The target is a leucine rich repeat variant protein from a marine sediment metagenome.

Target sequence: MYDTPCPGRNRKPRLDYEELKMQIALGTLPPEYIRAQVHDPEVLDRLANLPDEEVRTAVAVHPKVRLDTLLRLVEDPTTSTPLLVLLAAHSKMTKEVLFKLAEHKDPRVSEEAKGVLFIRSKGHINIQDD

Starting binder sequence: MDDEEFSFNSYIWDNLLFKATVIAVRLIMHYPDEEAREIFKERVDELLDSTGLSDDEKEFLKKFFNKKFEMYLDLFKEEFRKKQ

Predicted structure:
């Protein structure tokens, strides 16, 4: 027991990063797995580097995602428009990044960022019915 | 112009906006449009019922979040259609 590992017997039910990456590449990861079973912010950070938009979106909306992970997604040139709009609305997103997103070429991104900046600058929302 | 309690209202609004956004995005990614819309309405009602907001505020936010849901639906459907 001391020097003889038992690989199959020591496997935990939760998938580590390499197993997650493999199942994502094979398309076999259950749809809700990341939200339900991934609790380590470091694993979430690694998953955000994968080129899978659904995975990156699942990471971005995860309650344990770190700010530095979100910031890297914003700076990644492969990040999709829907994900950028989500990131602009993210409660952890910094004002500095929102100013940069407010200059984004796609008005759906820039207008979302401007709206969030307006809300934060006022501290109060004047809600009007259309 | 007013000196209202901006930080408190802004804090509530930011949290509700993000939570509703997360609900919308997850539903759009995993359900057909009509089912996602129906579930979203239920989730927003539950979210707003957990607040101390007035009935007028809740009604306004319900309309606002449903408009946001439709905007996100268009965004994500546009991206998925590019892949087809």
């Amino acid at each position: 027991m001391y020097d003889t590992p038992c690989p199959g017997r020591n496997r935990k039910p939760r998938l580590d990063y390499e197993e997650l990456k493999m199942q994502i590449a094979l398309g076999t990861l259950p749809p809700e797995y990341i939200r339900a079973q991934v609790h380590d912010p470091e694993v979430l950070d690694r998953l955000a580097n994968l080129p899978d938009e659904e995975v990156r979106t699942a990471v971005a909306v995860h309650p344990k995602v770190r700010l530095d992970t979100l910031l890297r997604l914003v700076e990644d040139p492969t990040t999709s428009t829907p994900l950028l709009v989500l990131l602009a609305a993210h409660s952890k997103m910094t004002k500095e990044v929102l100013f940069k997103l407010a200059e984004h070429k796609d008005p759906r991104v820039s207008e979302e960022a401007k709206g969030v900046l307006f809300i934060r600058s006022k501290g109060h929302i004047n809600i009007q019915d259309d | 112009m007013d000196d209202e309690e901006f930080s408190f209202n802004s804090y509530i609004w930011d949290n509700l906006l993000f939570k509703a956004t997360v609900i919308a995005v997850r539903l759009i990614m995993h359900y057909p449009d009509e089912e996602a819309r129906e579930i979203f309405k239920e989730r927003v009602d539950e979210l707003l019922d957990s607040t101390g907001l007035s009935d007028d505020e809740k009604e306004f936010l319900k309309k606002f979040f449903n408009k946001k849901f439709e905007m996100y639906l268009d965004l994500f459907k546009e991206e998925f259609r590019k892949k087809q």

All structures and binding effects described here are computed predictions, with no experimental measurement behind them.

## Variant 1: T21->R/R26->F/K63->Q

In the starting binder, the first reference, T21 grazes target L86 and A89, R26 forms a salt bridge with target E32 beside R35, and K63 has no lasting contact. Predicted affinity decreases sharply. The variant cannot be placed reliably on the target, so its contacts are unknown; crowding by arginine at position 21 and loss of the salt bridge are both possible causes.

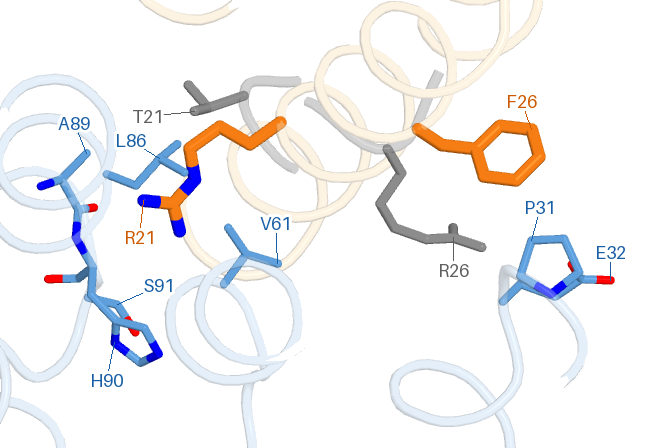
T21->R and R26->F near target E32, L86 and A89, with old side chains in gray, new ones in orange and target residues in blue. These views use one predicted model apiece and draw its polar contacts as dashes; the text counts only contacts that most of the models share.

## Variant 2: D14->T/F80->R

Binder D14 forms a salt bridge with target R120, while F80 only brushes target E54. Predicted binding is improved, and both substitutions enter the reference. T14 lightly touches target I119 and R120, and R80 finds no regular partner. The binder shifts, bringing S10 against target I119 and letting Y72 contact and hydrogen-bond to target L86. This reseating may outweigh the lost salt bridge.

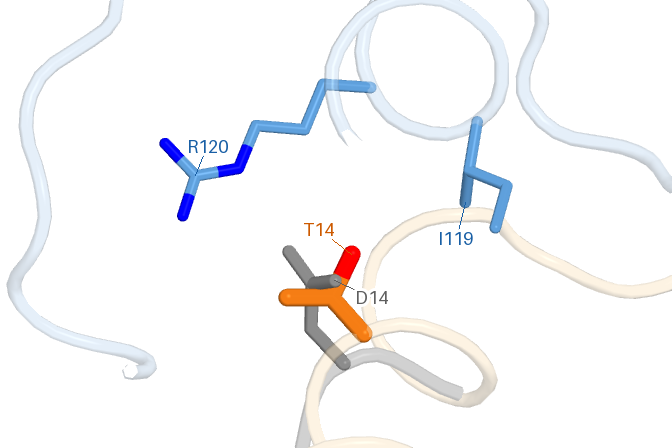
D14->T beside target I119 and R120.

## Variant 3: D3->H/S10->D

D3, on the binder's strand, skims target Q128 and D129. S10, in its first helix, rests against target I119 and shares a backbone hydrogen bond with G123. The variant comes out behind in the prediction. H3 is disengaged, and although D10 bonds to the backbone of target G123, the binder moves and loses packing at target T81, L86 and A89. A carboxylate may fit poorly so near the target's backbone.

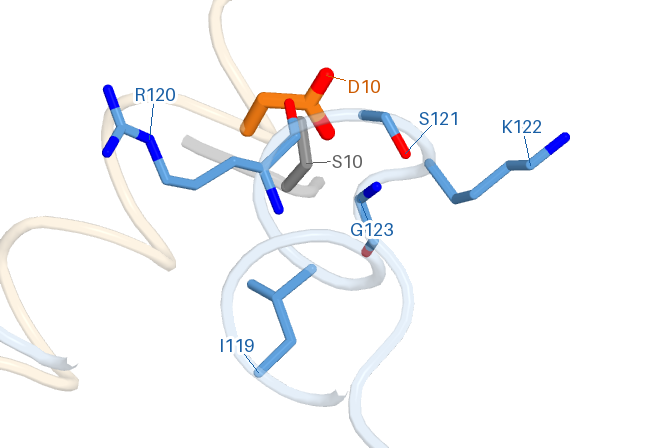
S10->D beside target I119, R120 and G123.

## Variant 4: S10->Y/V22->W

Both positions lie in the binder's first helix, S10 against target I119 and G123, and V22 against target V61. The calculation strongly disfavors the pair. No dependable binding geometry emerges. Either aromatic ring could be too large for the space that a small side chain fills in the reference.

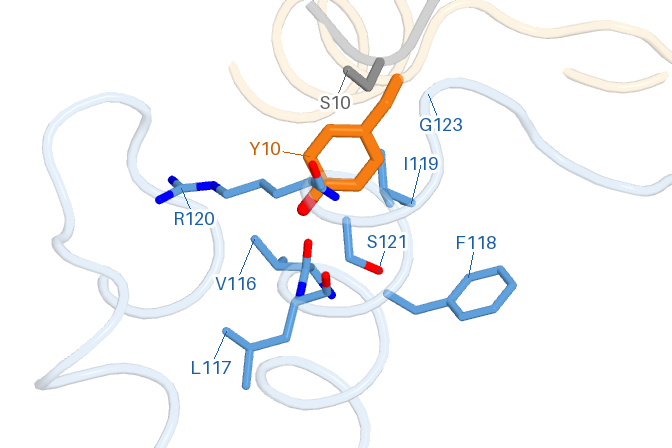
S10->Y near target I119, R120 and G123, with the variant laid onto the reference pose.

## Variant 5: L75->N/F76->L/E78->R

In the binder's third helix, L75 nestles among target T81, P82, V85 and R108, F76 meets target P82, and E78 pairs with target R108. This variant is predicted to bind much more weakly. Its placement is uncertain, but chemistry suggests two liabilities: asparagine puts a polar amide into a largely nonpolar contact, and arginine turns attraction to target R108 into repulsion.

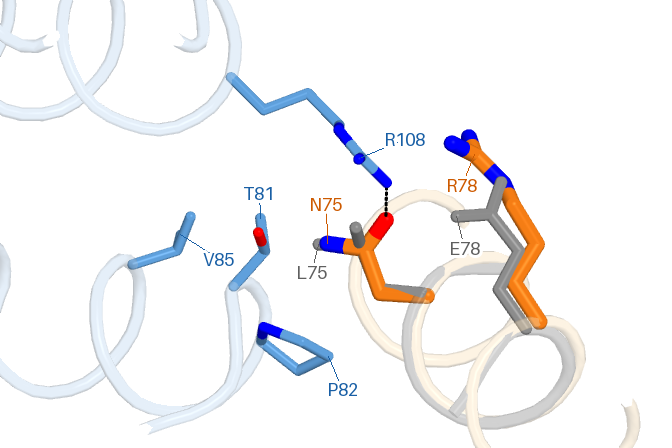
L75->N and E78->R near target T81, P82, V85 and R108.

## Variant 6: F8->E/H30->K/E79->H

Binder F8 lies loosely along the target's strand near I125, H30 hydrogen-bonds to target E32, and E79 contacts target S80 and P82. Predicted binding is essentially unchanged, and the reference stays. E8 and K30 have no consistent partners, while H79 retains target P82. As the binder shifts, new contacts with target R120 and G123 may offset the losses.

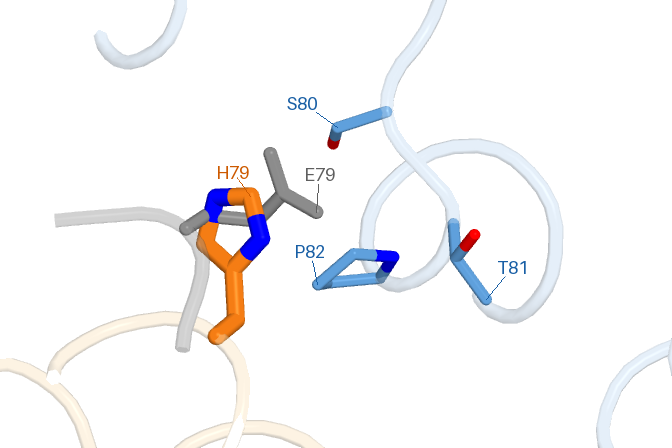
E79->H beside target S80, T81 and P82.

## Variant 7: S7->A/S10->T/F18->L

Binder S7 grazes target H124 and I125, S10 sits at target I119 and G123, and F18 lies against target H90 and S91. Predicted affinity decreases steeply, and the complex is left poorly defined. Leucine lacks the flat face that phenylalanine offers this target loop, and threonine's branch may crowd position 10, though the effects cannot be separated.

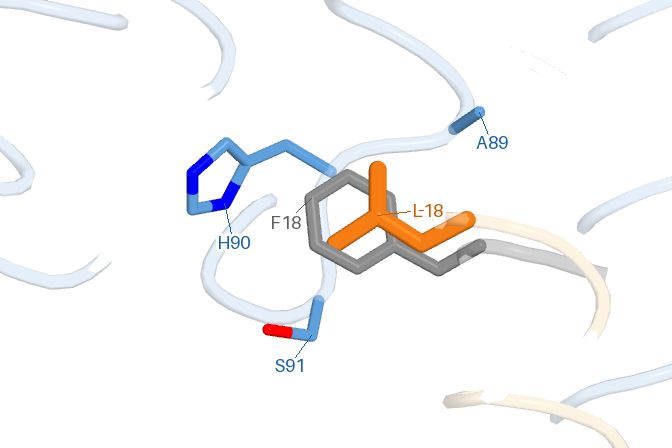
F18->L beside target A89, H90 and S91.

## Variant 8: L17->I/H30->N/F76->M

Binder L17 contacts target A89, H30 bonds to target E32, and F76 leans on target P82. The variant comes out about level in the prediction and is not retained. In a shifted pose, I17 meets target I119, N30 loses the hydrogen bond, and M76 still reaches target P82. Position 76 apparently does not need an aromatic ring.

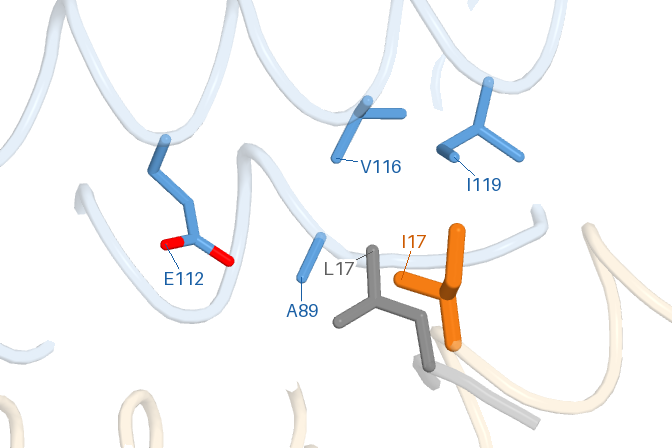
L17->I near target A89, V116 and I119.

## Variant 9: F6->D/K68->T

Binder F6 makes glancing contact with target I125, N126 and I127, and K68 forms a salt bridge with target E112. Predicted binding is reduced. The binder moves, leaving D6 just touching target H124 and T68 just touching target E112. The lost charge pair is a plausible cost, as is a carboxylate near the nonpolar side chains of the target's strand.

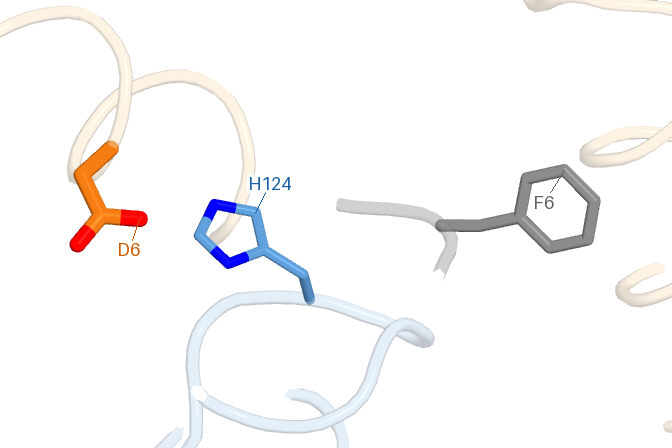
F6->D near target H124, with the reference binder laid onto the new pose.

## Variant 10: F18->L/L75->Y

Binder F18 covers target H90 and S91, while L75 occupies the patch formed by target T81, P82, V85 and R108. The variant falls far behind in the prediction, with no reliable docking arrangement. A second poor result with L18 adds suspicion to that substitution, but tyrosine may also be too long or too polar for position 75.

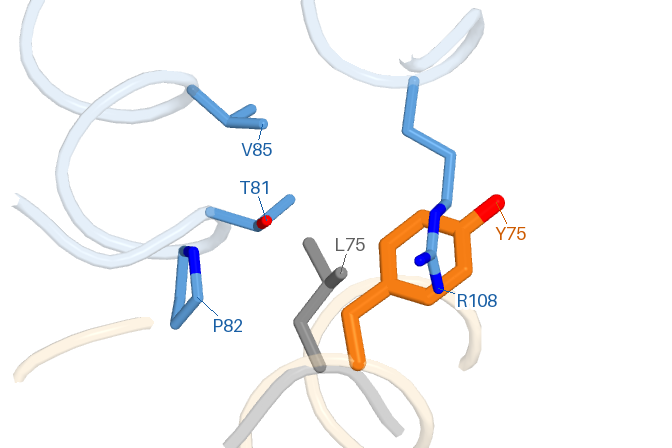
L75->Y near target T81, P82, V85 and R108, with the variant laid onto the reference pose.

## Variant 11: F18->Y/E78->N

These substitutions alter the binder's ring against target H90 and S91 and its salt-bridge partner for target R108. The calculation disfavors the variant. The pose is too uncertain to supply new contacts. Neutral asparagine cannot preserve the charge pair, and tyrosine's hydroxyl may be hard to accommodate even though the ring remains.

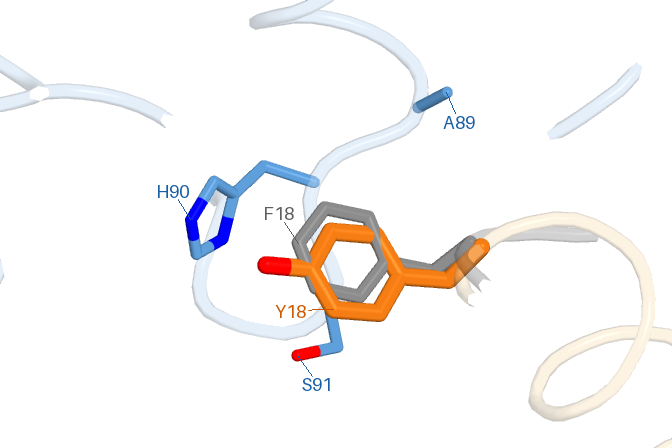
F18->Y beside target A89, H90 and S91.

## Variant 12: E5->K/R26->Q

Binder E5 contacts target N126, and R26 lies against the similarly charged target R35. Predicted affinity hardly changes, so the reference stands. K5 is disengaged, binder E4 takes over at target N126, and Q26 only skims target R35 and V61. Relief of repulsion may roughly balance the lost packing.

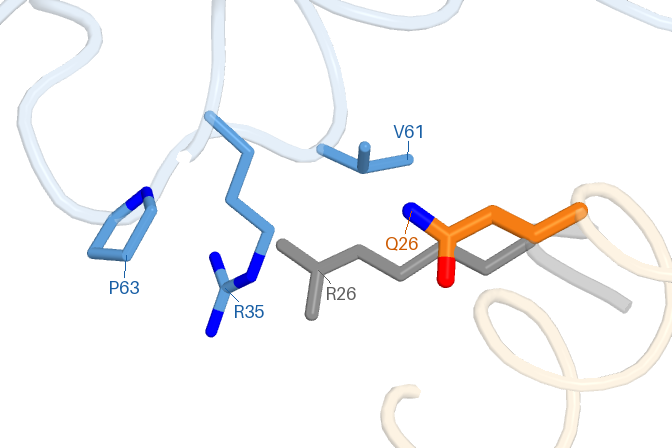
R26->Q near target R35, V61 and P63.

## Variant 13: D3->L/V22->Y/H30->S

Binder D3 brushes target Q128 and D129, V22 meets target V61, and H30 bonds to target E32. The variant is predicted to bind more weakly. L3 and S30 lack stable contacts. Y22 still reaches target V61, but the binder shifts, losing the S10 contact with target I119 and the Y72 hydrogen bond to target L86. Together with the tryptophan variant, this suggests limited room at position 22.

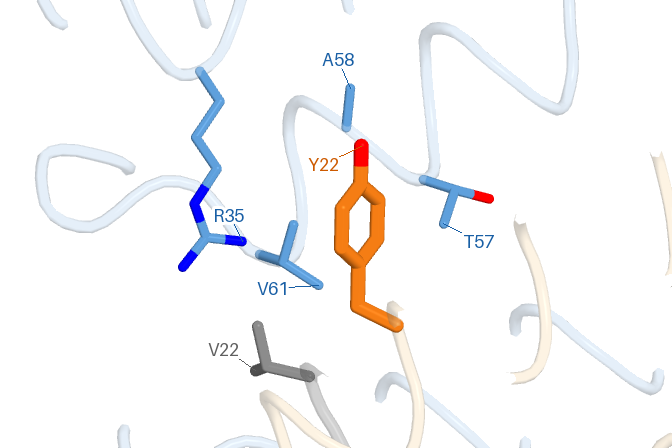
V22->Y near target R35, T57, A58 and V61.

## Variant 14: S10->V/M29->S

Toward opposite ends of the binder's first helix, S10 engages target I119 and G123, and M29 lies across target E54 and T57. Predicted affinity decreases, and no clear binding mode is found. Valine adds a branch and removes a hydroxyl near the target's backbone, while serine is probably too short to replace methionine's packing.

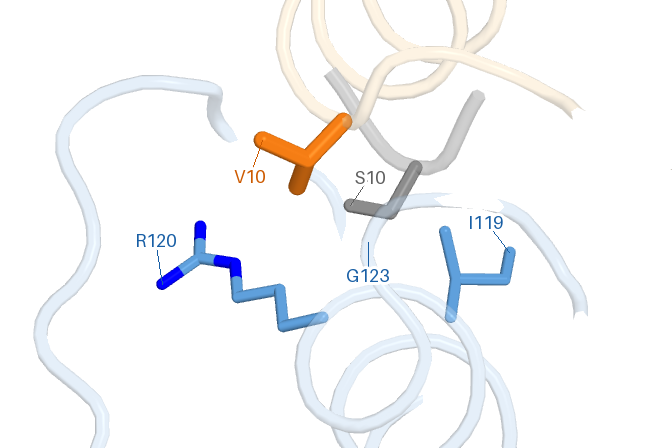
S10->V beside target I119, R120 and G123.

## Variant 15: F6->N/F8->N/H30->N

Binder F6 and F8 touch the target's strand only lightly, around I125 and I127, and H30 bonds to target E32. Predicted binding is about the same, and nothing is carried forward. N6 contacts target H124, N8 and N30 are disengaged, and binder L17 moves from target A89 to V116 and I119. Neither ring nor the H30 bond appears essential in this reference.

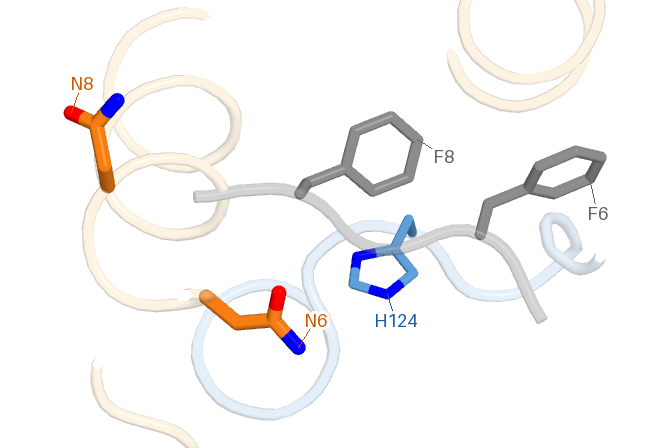
F6->N and F8->N near target H124, with the reference binder laid onto the new pose.

## Variant 16: F64->Y/Y72->H/E79->Y

Along the binder's third helix, F64 has no regular partner, Y72 contacts target V85 and L86 and bonds to their backbone, and E79 meets target S80 and P82. Predicted affinity increases greatly, and all three substitutions join the reference.

Y64 now reaches target I119, H72 keeps only the packing with target V85, and Y79 spreads across target E53, S80 and P82. Binder E4 and F6 also gain backbone hydrogen bonds to target I127 and I125, pairing the two strands. That pairing and a broad neutral ring beside acidic target E53 probably both help, although no single substitution can be credited.

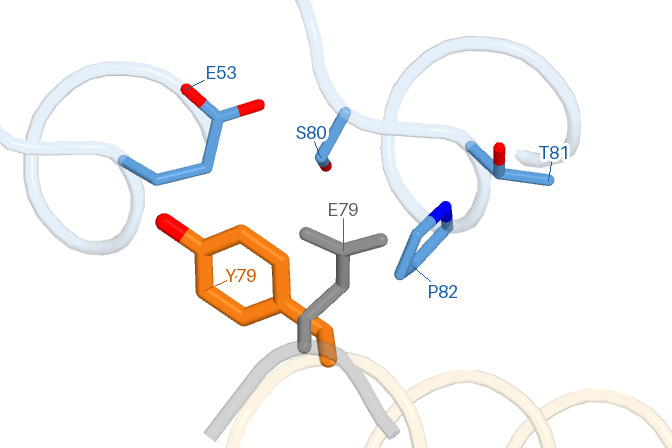
E79->Y beside target E53, S80, T81 and P82.

## Variant 17: D3->V/F6->E/S10->A

In the new reference, binder D3 has no lasting contact, F6 bonds to the backbone of target I125 and lies against I125 and I127, and S10 touches target R120. Predicted binding is greatly reduced. V3 remains free and A10 retains target R120, but E6 disengages and binder E4 loses its bond to target I127. A charge facing two isoleucines plausibly undoes the strand pairing; removal of the serine hydroxyl may also contribute.

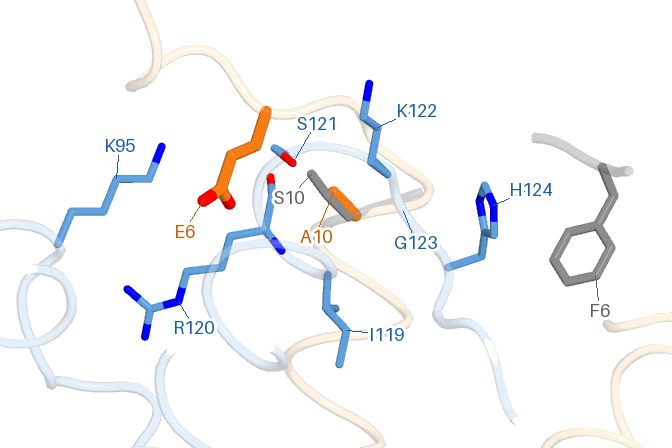
S10->A and F6->E near target R120, G123, H124 and I125.

## Variant 18: W13->I/T21->S/F76->M

Binder W13 rests on target I119 and I125, T21 contacts target L86 and A89, and F76 grazes target P82. The variant comes out ahead in the prediction and becomes the reference. I13 keeps both partners, S21 loosens its contacts, and M76 remains marginal. Binder F6 and S7 gain hydrogen bonds to target H124 and D3 meets target Q128, although F6 and F8 give up some packing. A smaller side chain at position 13 may let the strands settle together, but its effect is not isolated.

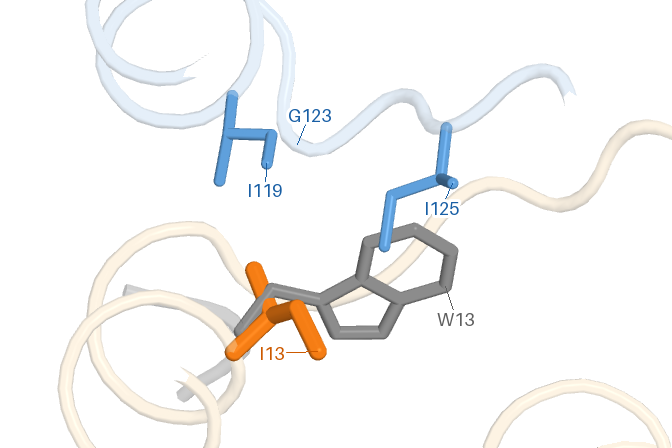
W13->I beside target I119, G123 and I125.

## The resulting design

Variant 18 is the best design overall and is predicted to bind far more tightly than the start. It carries W13->I/D14->T/T21->S/F64->Y/Y72->H/F76->M/E79->Y/F80->R.

Final binder sequence: MDDEEFSFNSYIITNLLFKASVIAVRLIMHYPDEEAREIFKERVDELLDSTGLSDDEKEFLKKYFNKKFEMHLDLMKEYRRKKQ

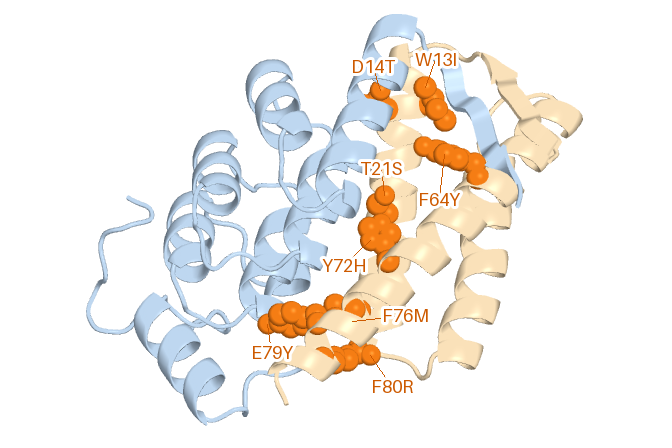
The final complex, with the target in pale blue, the binder in pale orange and the side chains that differ from the start as orange spheres.

## What the target wants from a binder

The predictions favor a binder that pairs a strand with target H124 to I127 and lays two helices across the neighboring surface. Since every variant combines substitutions, the preferences at single positions are inferences.

The backbones of binder E4, F6 and F8 bond to target I127, I125 and G123, while I13, F60 and Y64 provide nonpolar cover for target I119, I125 and I127. In the first helix, the calculation favors serine at position 10, which hydrogen-bonds to the target's backbone, phenylalanine at 18 against target A89 to S91, and a compact valine at 22 against target V61. Every variant that alters one of these three comes out behind. Binder M29 extends the packing to target E54 and T57.

In the third helix, the favored pattern is leucine at 75 against target P82, V85 and R108, tyrosine at 79 over target E53, S80 and P82, and complementary charges, with K68 facing target E112 and E78 facing target R108. Binder positions 26, 30 and 76 appear more tolerant.

The predictions argue against bulky side chains at binder positions 10, 21 and 22, acidic ones at 6 and 10, polar or oversized replacements at 75, and removal of the charge at 68 or 78.